Client: The target is a putative phage-related DNA-binding protein from Burkholderiaceae: MHRHVDTLPEVGHSRWRQIAPFVGVCRETWRKLCLSGRAPQPIQLSPRCTVWKNTEIHRYLSDPLRYRDG

The starting binder is an antibody Fv: VH: EVQLVQSGAEVKKPGSSVKVSCKASGGTLSNYYISWVRQAPGQGLEWMGGILQILGATNYAQKFQGRVTITADESTSTAYMELSSLRSEDTAVYYCARARLPMGQLFDSWGQGTLVTVSS VL: NFMLTQPHSVSESPGKTVTISCTRSSGDIDGQYVYWYQQRPGSAPTTVIYRDSNRPSGVPDRFSGSIDSSSNSASLTISGLKTEDEADYYCQSFESDFFYMVFGGGTKLTVL

Where do they meet?

Consultant: The antibody covers the target's helical residues Arg17, Pro21 and Phe22 and the loop from Gly24 to Cys26, reaching out to Asp6 and Leu65. I mark antibody residues HC or LC for heavy or light chain, numbered sequentially along each; unmarked residues are the target's. All structures and shifts in binding here are computational predictions, not observations. Each trial is compared with the template, the best design so far.

Client: What does HC L101F do?

Consultant: HC Leu101, in CDR-H3, rests against Phe22. With phenylalanine, computed binding goes down. The variant has no reliable pose, so crowding by the larger ring is only a guess.

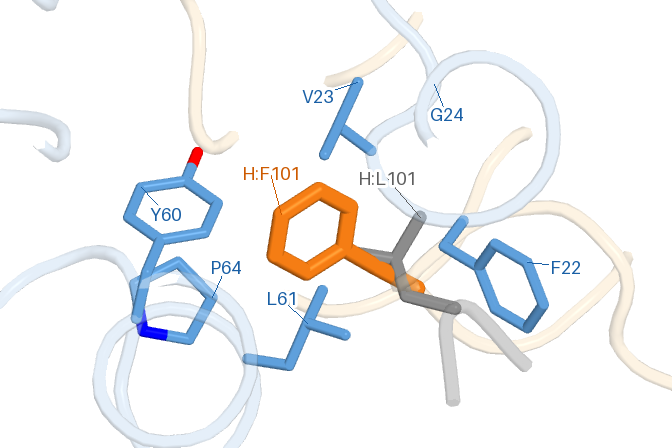
HC L101F overlaid on the template's pose, with the old side chain gray, the new one orange and target residues, including Phe22 and Leu61, blue. The close-ups each come from a single predicted structure, whose polar contacts are dashed; the text goes by what most predictions agree on, which may be fewer bonds.

Client: And HC Y33F?

Consultant: HC Tyr33, in CDR-H1, lies against Gly24. Removing its hydroxyl is predicted to impair binding. The resulting pose is uncertain, and the original contact doesn't explain why the hydroxyl would matter.

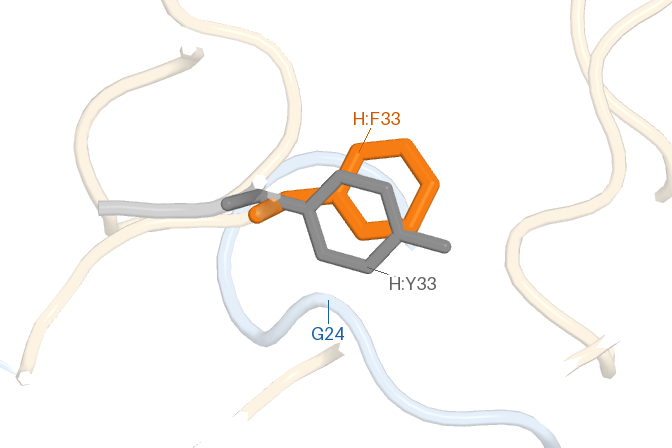
HC Y33F overlaid on the template's pose, beside Gly24.

Client: What about HC P102G?

Consultant: HC Pro102 only grazes Phe22. The modelled interaction gets much stronger, and this becomes the template. HC Gly102 forms a backbone-to-backbone hydrogen bond with Phe22. Nearby, HC Leu101 trades Phe22 for Leu61 and Pro64, and HC Gln105 gains a hydrogen bond to the Pro21 backbone. Glycine has the amide hydrogen that proline lacks, and its flexibility probably lets the loop settle close to the helix.

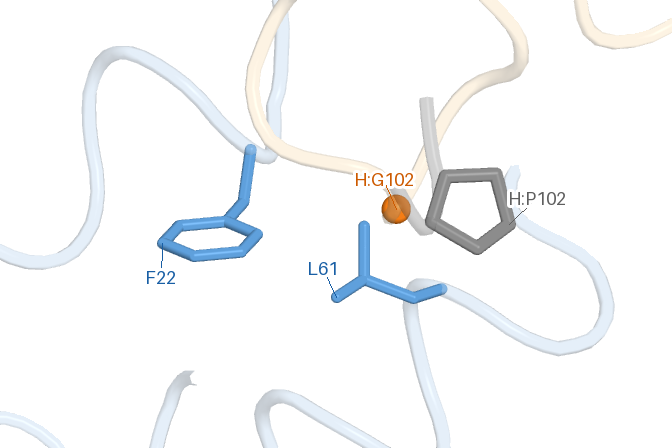
HC P102G with Phe22 and Leu61.

Client: How does HC M103S fare next door?

Consultant: HC Met103 has only marginal contact with Phe22. Predicted affinity increases, so the change is kept. Serine hardly touches Phe22 either, and LC Phe99 loses its contact with Cys26, so the contacts don't explain the gain.

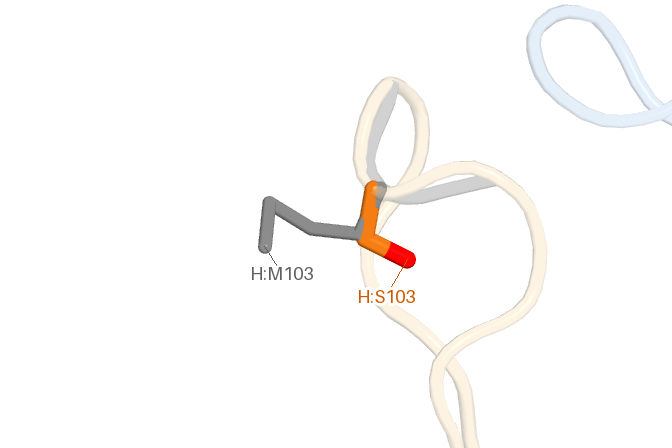
Close-up of HC M103S.

Client: What happens with HC G104R + LC D52N?

Consultant: HC Gly104 brushes Pro21 and Phe22, while LC Asp52, in CDR-L2, has no consistent contact. Computed binding goes down sharply, and no dependable pose emerges. Arginine may not fit so near the helix, but the two changes can't be judged separately.

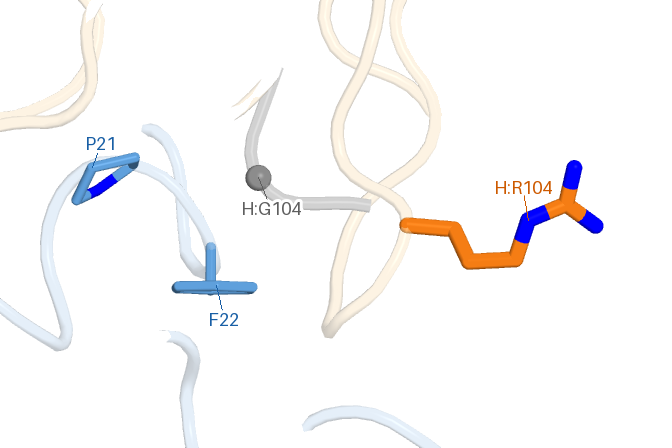
HC G104R overlaid on the template's pose, near Pro21 and Phe22.

Client: And LC D97Y + M101L?

Consultant: Both are in CDR-L3. LC Asp97 shares a backbone hydrogen bond with Arg27, and LC Met101 makes no lasting contact. The pair is predicted to improve binding, and both join the template. LC Tyr97 keeps the bond and also packs against Arg27, while LC Leu101 stays out of steady contact. LC Phe99 regains Cys26, and HC Tyr33 leaves Gly24. The added packing on arginine is a plausible reason, though neither change is tested alone.

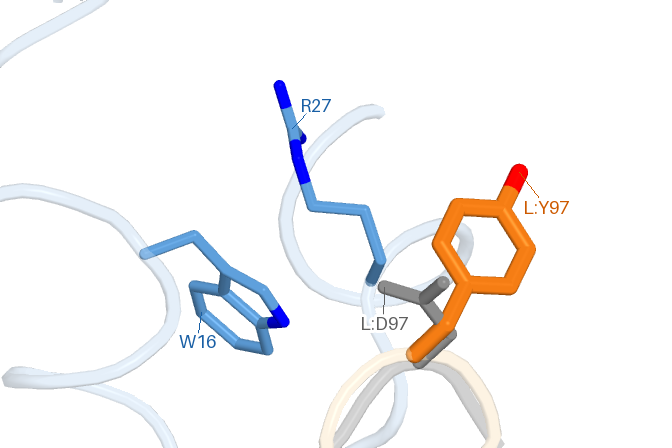
LC D97Y with Trp16 and Arg27.

Client: What comes of LC Q32L + N54Y?

Consultant: In the template, LC Gln32 of CDR-L1 hydrogen-bonds to the Arg17 backbone and leans on Pro21, while LC Asn54 of CDR-L2 touches Asp6. The modelled interaction gets much weaker, with no trustworthy pose. Leucine's side chain can't make that hydrogen bond, and tyrosine may be too bulky beside Asp6; either could be responsible.

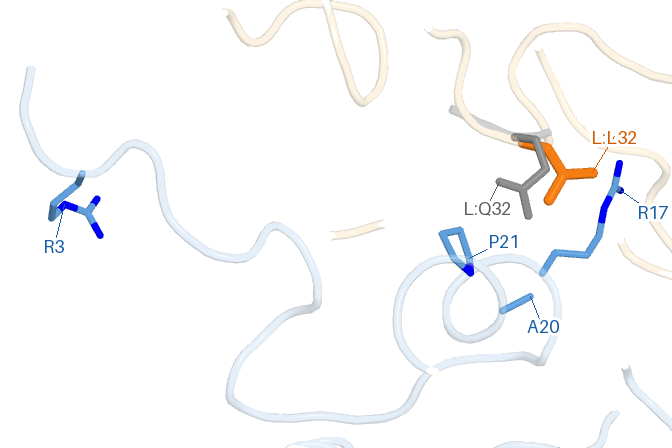
LC Q32L among Arg3, Arg17, Ala20 and Pro21.

Client: What does HC G102P do?

Consultant: HC Gly102 holds the backbone bond to Phe22. With proline back, predicted affinity decreases greatly. The bond disappears, and the ring merely skims Phe22 and Leu61. HC Tyr33 recovers Gly24, but LC Phe99 loses Pro21. This supports the idea that the loop needs its backbone free to pair with the target.

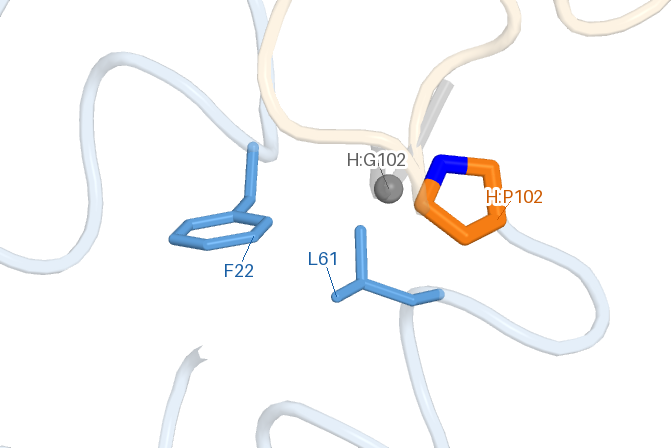
HC G102P beside Phe22 and Leu61.

Client: How about LC F94L?

Consultant: LC Phe94, in CDR-L3, sits against Pro21. Computed binding is about the same, so the template stays. Leucine touches both Ala20 and Pro21, while LC Ser96 loses its packing on Arg17 and LC Phe99 its packing on Pro21. An aliphatic side chain seems to serve about as well as the ring.

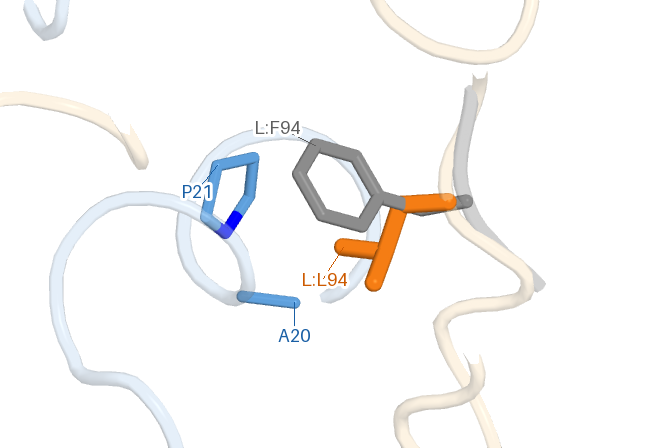
LC F94L with Ala20 and Pro21.

Client: And HC L101I?

Consultant: HC Leu101 now nestles among Val23, Leu61 and Pro64. Predicted affinity is essentially unchanged, and the template keeps leucine. Isoleucine meets the same residues, and HC Leu52 picks up Val25. This hydrophobic patch apparently accepts either branching pattern at this size.

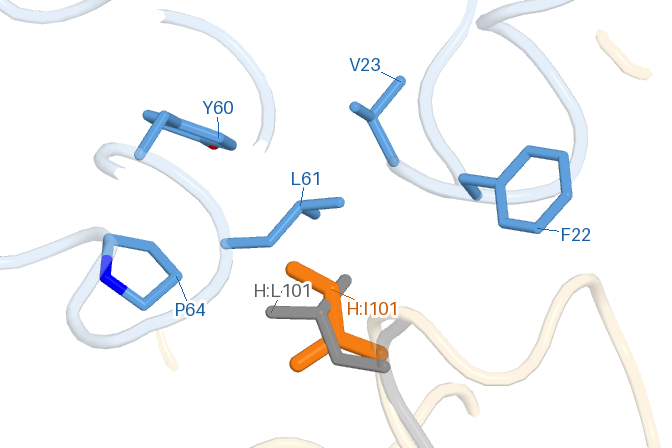
HC L101I with nearby Val23, Leu61 and Pro64.

Client: What is the effect of LC F99Q?

Consultant: LC Phe99 spans Ala20, Pro21, Gly24, Val25 and Cys26, where the helix runs into the loop. The change is predicted to impair binding severely. Glutamine hydrogen-bonds to the backbones of Ala20 and Val25 but packs only against Ala20 and Cys26, and HC Gln105 loses its bond to Pro21. The new polar contacts probably can't replace the broad cover of a flat, nonpolar ring.

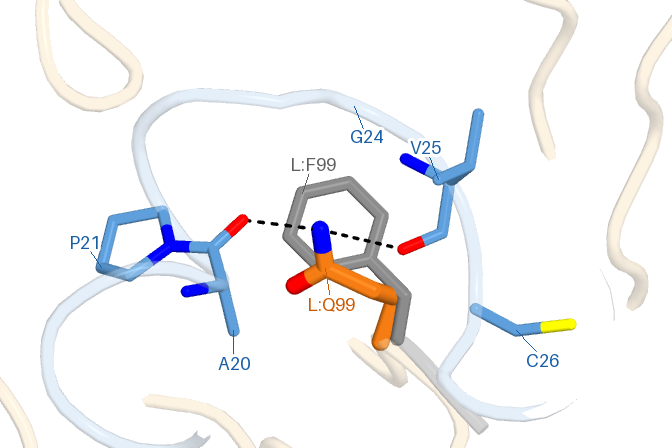
LC F99Q with Ala20, Pro21 and Gly24 through Cys26.

Client: What about HC G102F?

Consultant: HC Gly102 meets Phe22 backbone to backbone. With phenylalanine, computed binding goes down steeply. The ring reaches Leu61, but the hydrogen bond is gone. Since phenylalanine does have an amide hydrogen, glycine's small size or unusual backbone freedom probably matters too.

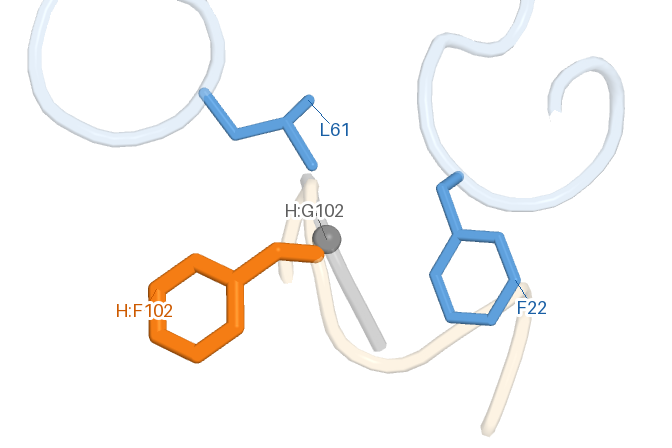
HC G102F near Phe22 and Leu61.

Client: And HC L52I + G102L?

Consultant: HC Leu52, in CDR-H2, lightly touches Val23, Gly24 and Val25, and HC Gly102 bonds to Phe22. Predicted affinity decreases by a wide margin, and the pose is uncertain. The other substitutions at HC 102 make the loss of glycine the likelier cause, though isoleucine may contribute.

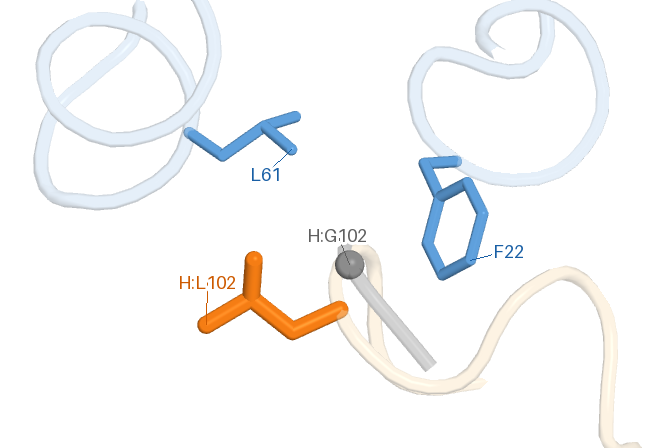
HC G102L with Phe22 and Leu61.

Client: How does HC L101Q + LC R51G turn out?

Consultant: HC Leu101 covers Val23, Leu61 and Pro64. LC Arg51, in CDR-L2, hydrogen-bonds to the Asp6 backbone and lies against Thr7 and Phe22. The modelled interaction gets far weaker, and the antibody shifts position. Glutamine exchanges the hydrophobic packing for a bond to the Val23 backbone, while glycine scarcely reaches Thr7. Both losses may count, in unknown proportions.

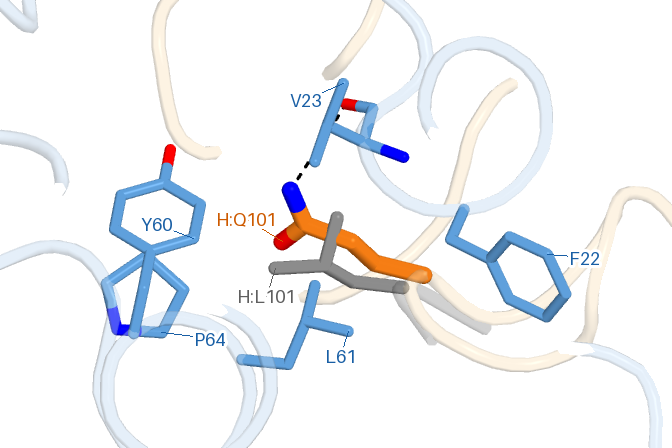
HC L101Q with nearby Val23, Leu61 and Pro64.

Client: What does LC Y97D + F99S do?

Consultant: LC Tyr97 bonds to and packs against Arg27, and LC Phe99 covers the junction of helix and loop. Computed binding goes down a long way. Aspartate only grazes Arg27, and serine has no stable contact. LC Gln32 also loses its bond to Arg17, and LC Tyr33 its contact with Phe22. The shorter side chains probably loosen the light chain's hold, consistent with LC F99Q, but their shares can't be separated.

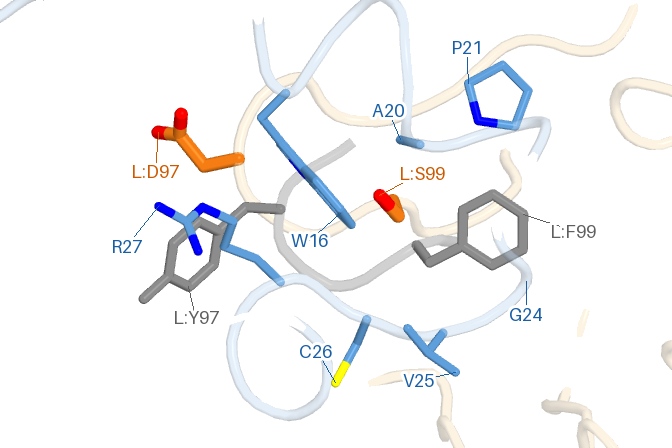
LC Y97D + F99S with target residues including Pro21, Cys26 and Arg27.

Client: And LC D52Q + S96Y?

Consultant: LC Asp52 now brushes Arg3 and His4. LC Ser96 hydrogen-bonds through its backbone to Trp16 and touches Arg17. The pair is predicted to impair binding strongly. Glutamine makes no steady contact, while tyrosine keeps serine's contacts and adds packing on Trp16. HC Gln105 loses its bond to Pro21. Removing a negative charge near Arg3 or adding bulk to CDR-L3 might be costly, but the contacts don't settle it.

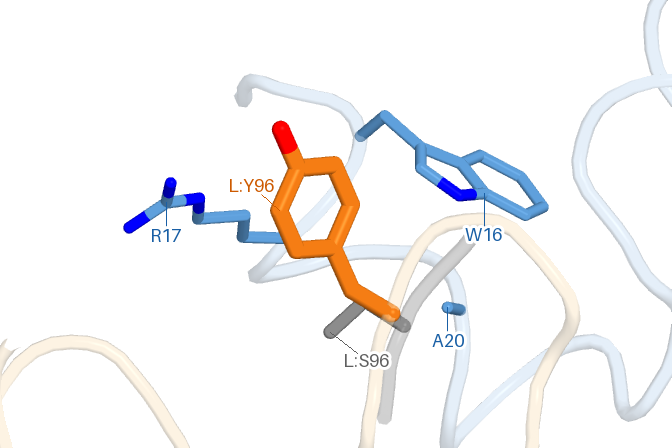
LC S96Y with Trp16, Arg17 and Ala20.

Client: What about LC Y97E?

Consultant: LC Tyr97 engages Arg27 through both backbone and side chain. The modelled interaction stays about as strong, so the template is retained. Glutamate preserves both contacts. That suggests reach matters more than aromaticity or charge, since the shorter aspartate doesn't achieve this packing.

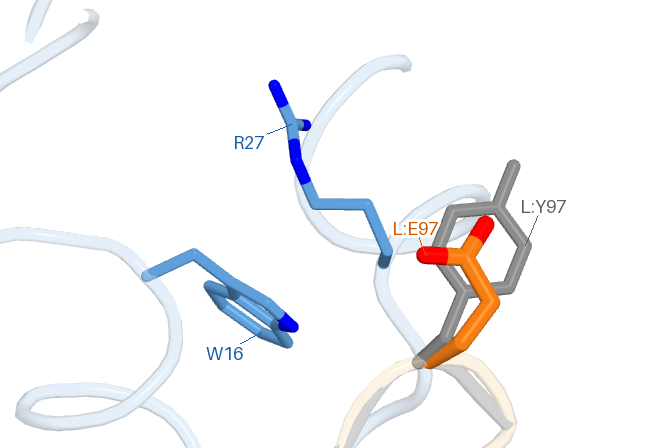
LC Y97E beside Trp16 and Arg27.

Client: Which design ranks best overall?

Consultant: The one carrying HC P102G + M103S and LC D97Y + M101L. Its predicted affinity is far above the start's, and its interface is modelled with confidence. Its sequence is: VH: EVQLVQSGAEVKKPGSSVKVSCKASGGTLSNYYISWVRQAPGQGLEWMGGILQILGATNYAQKFQGRVTITADESTSTAYMELSSLRSEDTAVYYCARARLGSGQLFDSWGQGTLVTVSS VL: NFMLTQPHSVSESPGKTVTISCTRSSGDIDGQYVYWYQQRPGSAPTTVIYRDSNRPSGVPDRFSGSIDSSSNSASLTISGLKTEDEADYYCQSFESYFFYLVFGGGTKLTVL

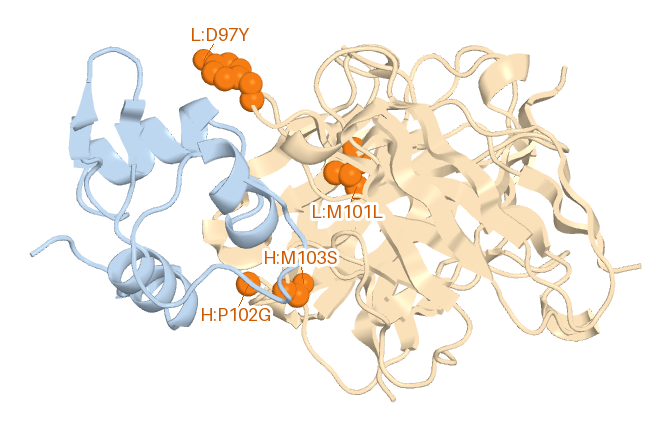
The whole final complex, with the target pale blue, the binder pale orange and side chains that differ from the start as orange spheres.

Client: So what does this target want from a binder?

Consultant: The predictions favor hydrogen bonds to its backbone, surrounded by close nonpolar packing. The clearest preferences are glycine at HC 102, pairing with Phe22, and phenylalanine at LC 99, covering the junction of helix and loop. HC 101 suits leucine or isoleucine, LC 94 phenylalanine or leucine, and LC 97 a side chain long enough to lie against Arg27. Serine at HC 103 and tyrosine at HC 33 are favored for unclear reasons.

On the weaker evidence of paired changes, the predictions also favor keeping the hydrogen-bonding LC Gln32 and LC Arg51, along with HC Gly104, LC Asp52, LC Asn54 and LC Ser96. They argue against proline or bulk at HC 102, phenylalanine at HC 101, and giving up broad hydrophobic contact for a polar side chain, even one that adds hydrogen bonds.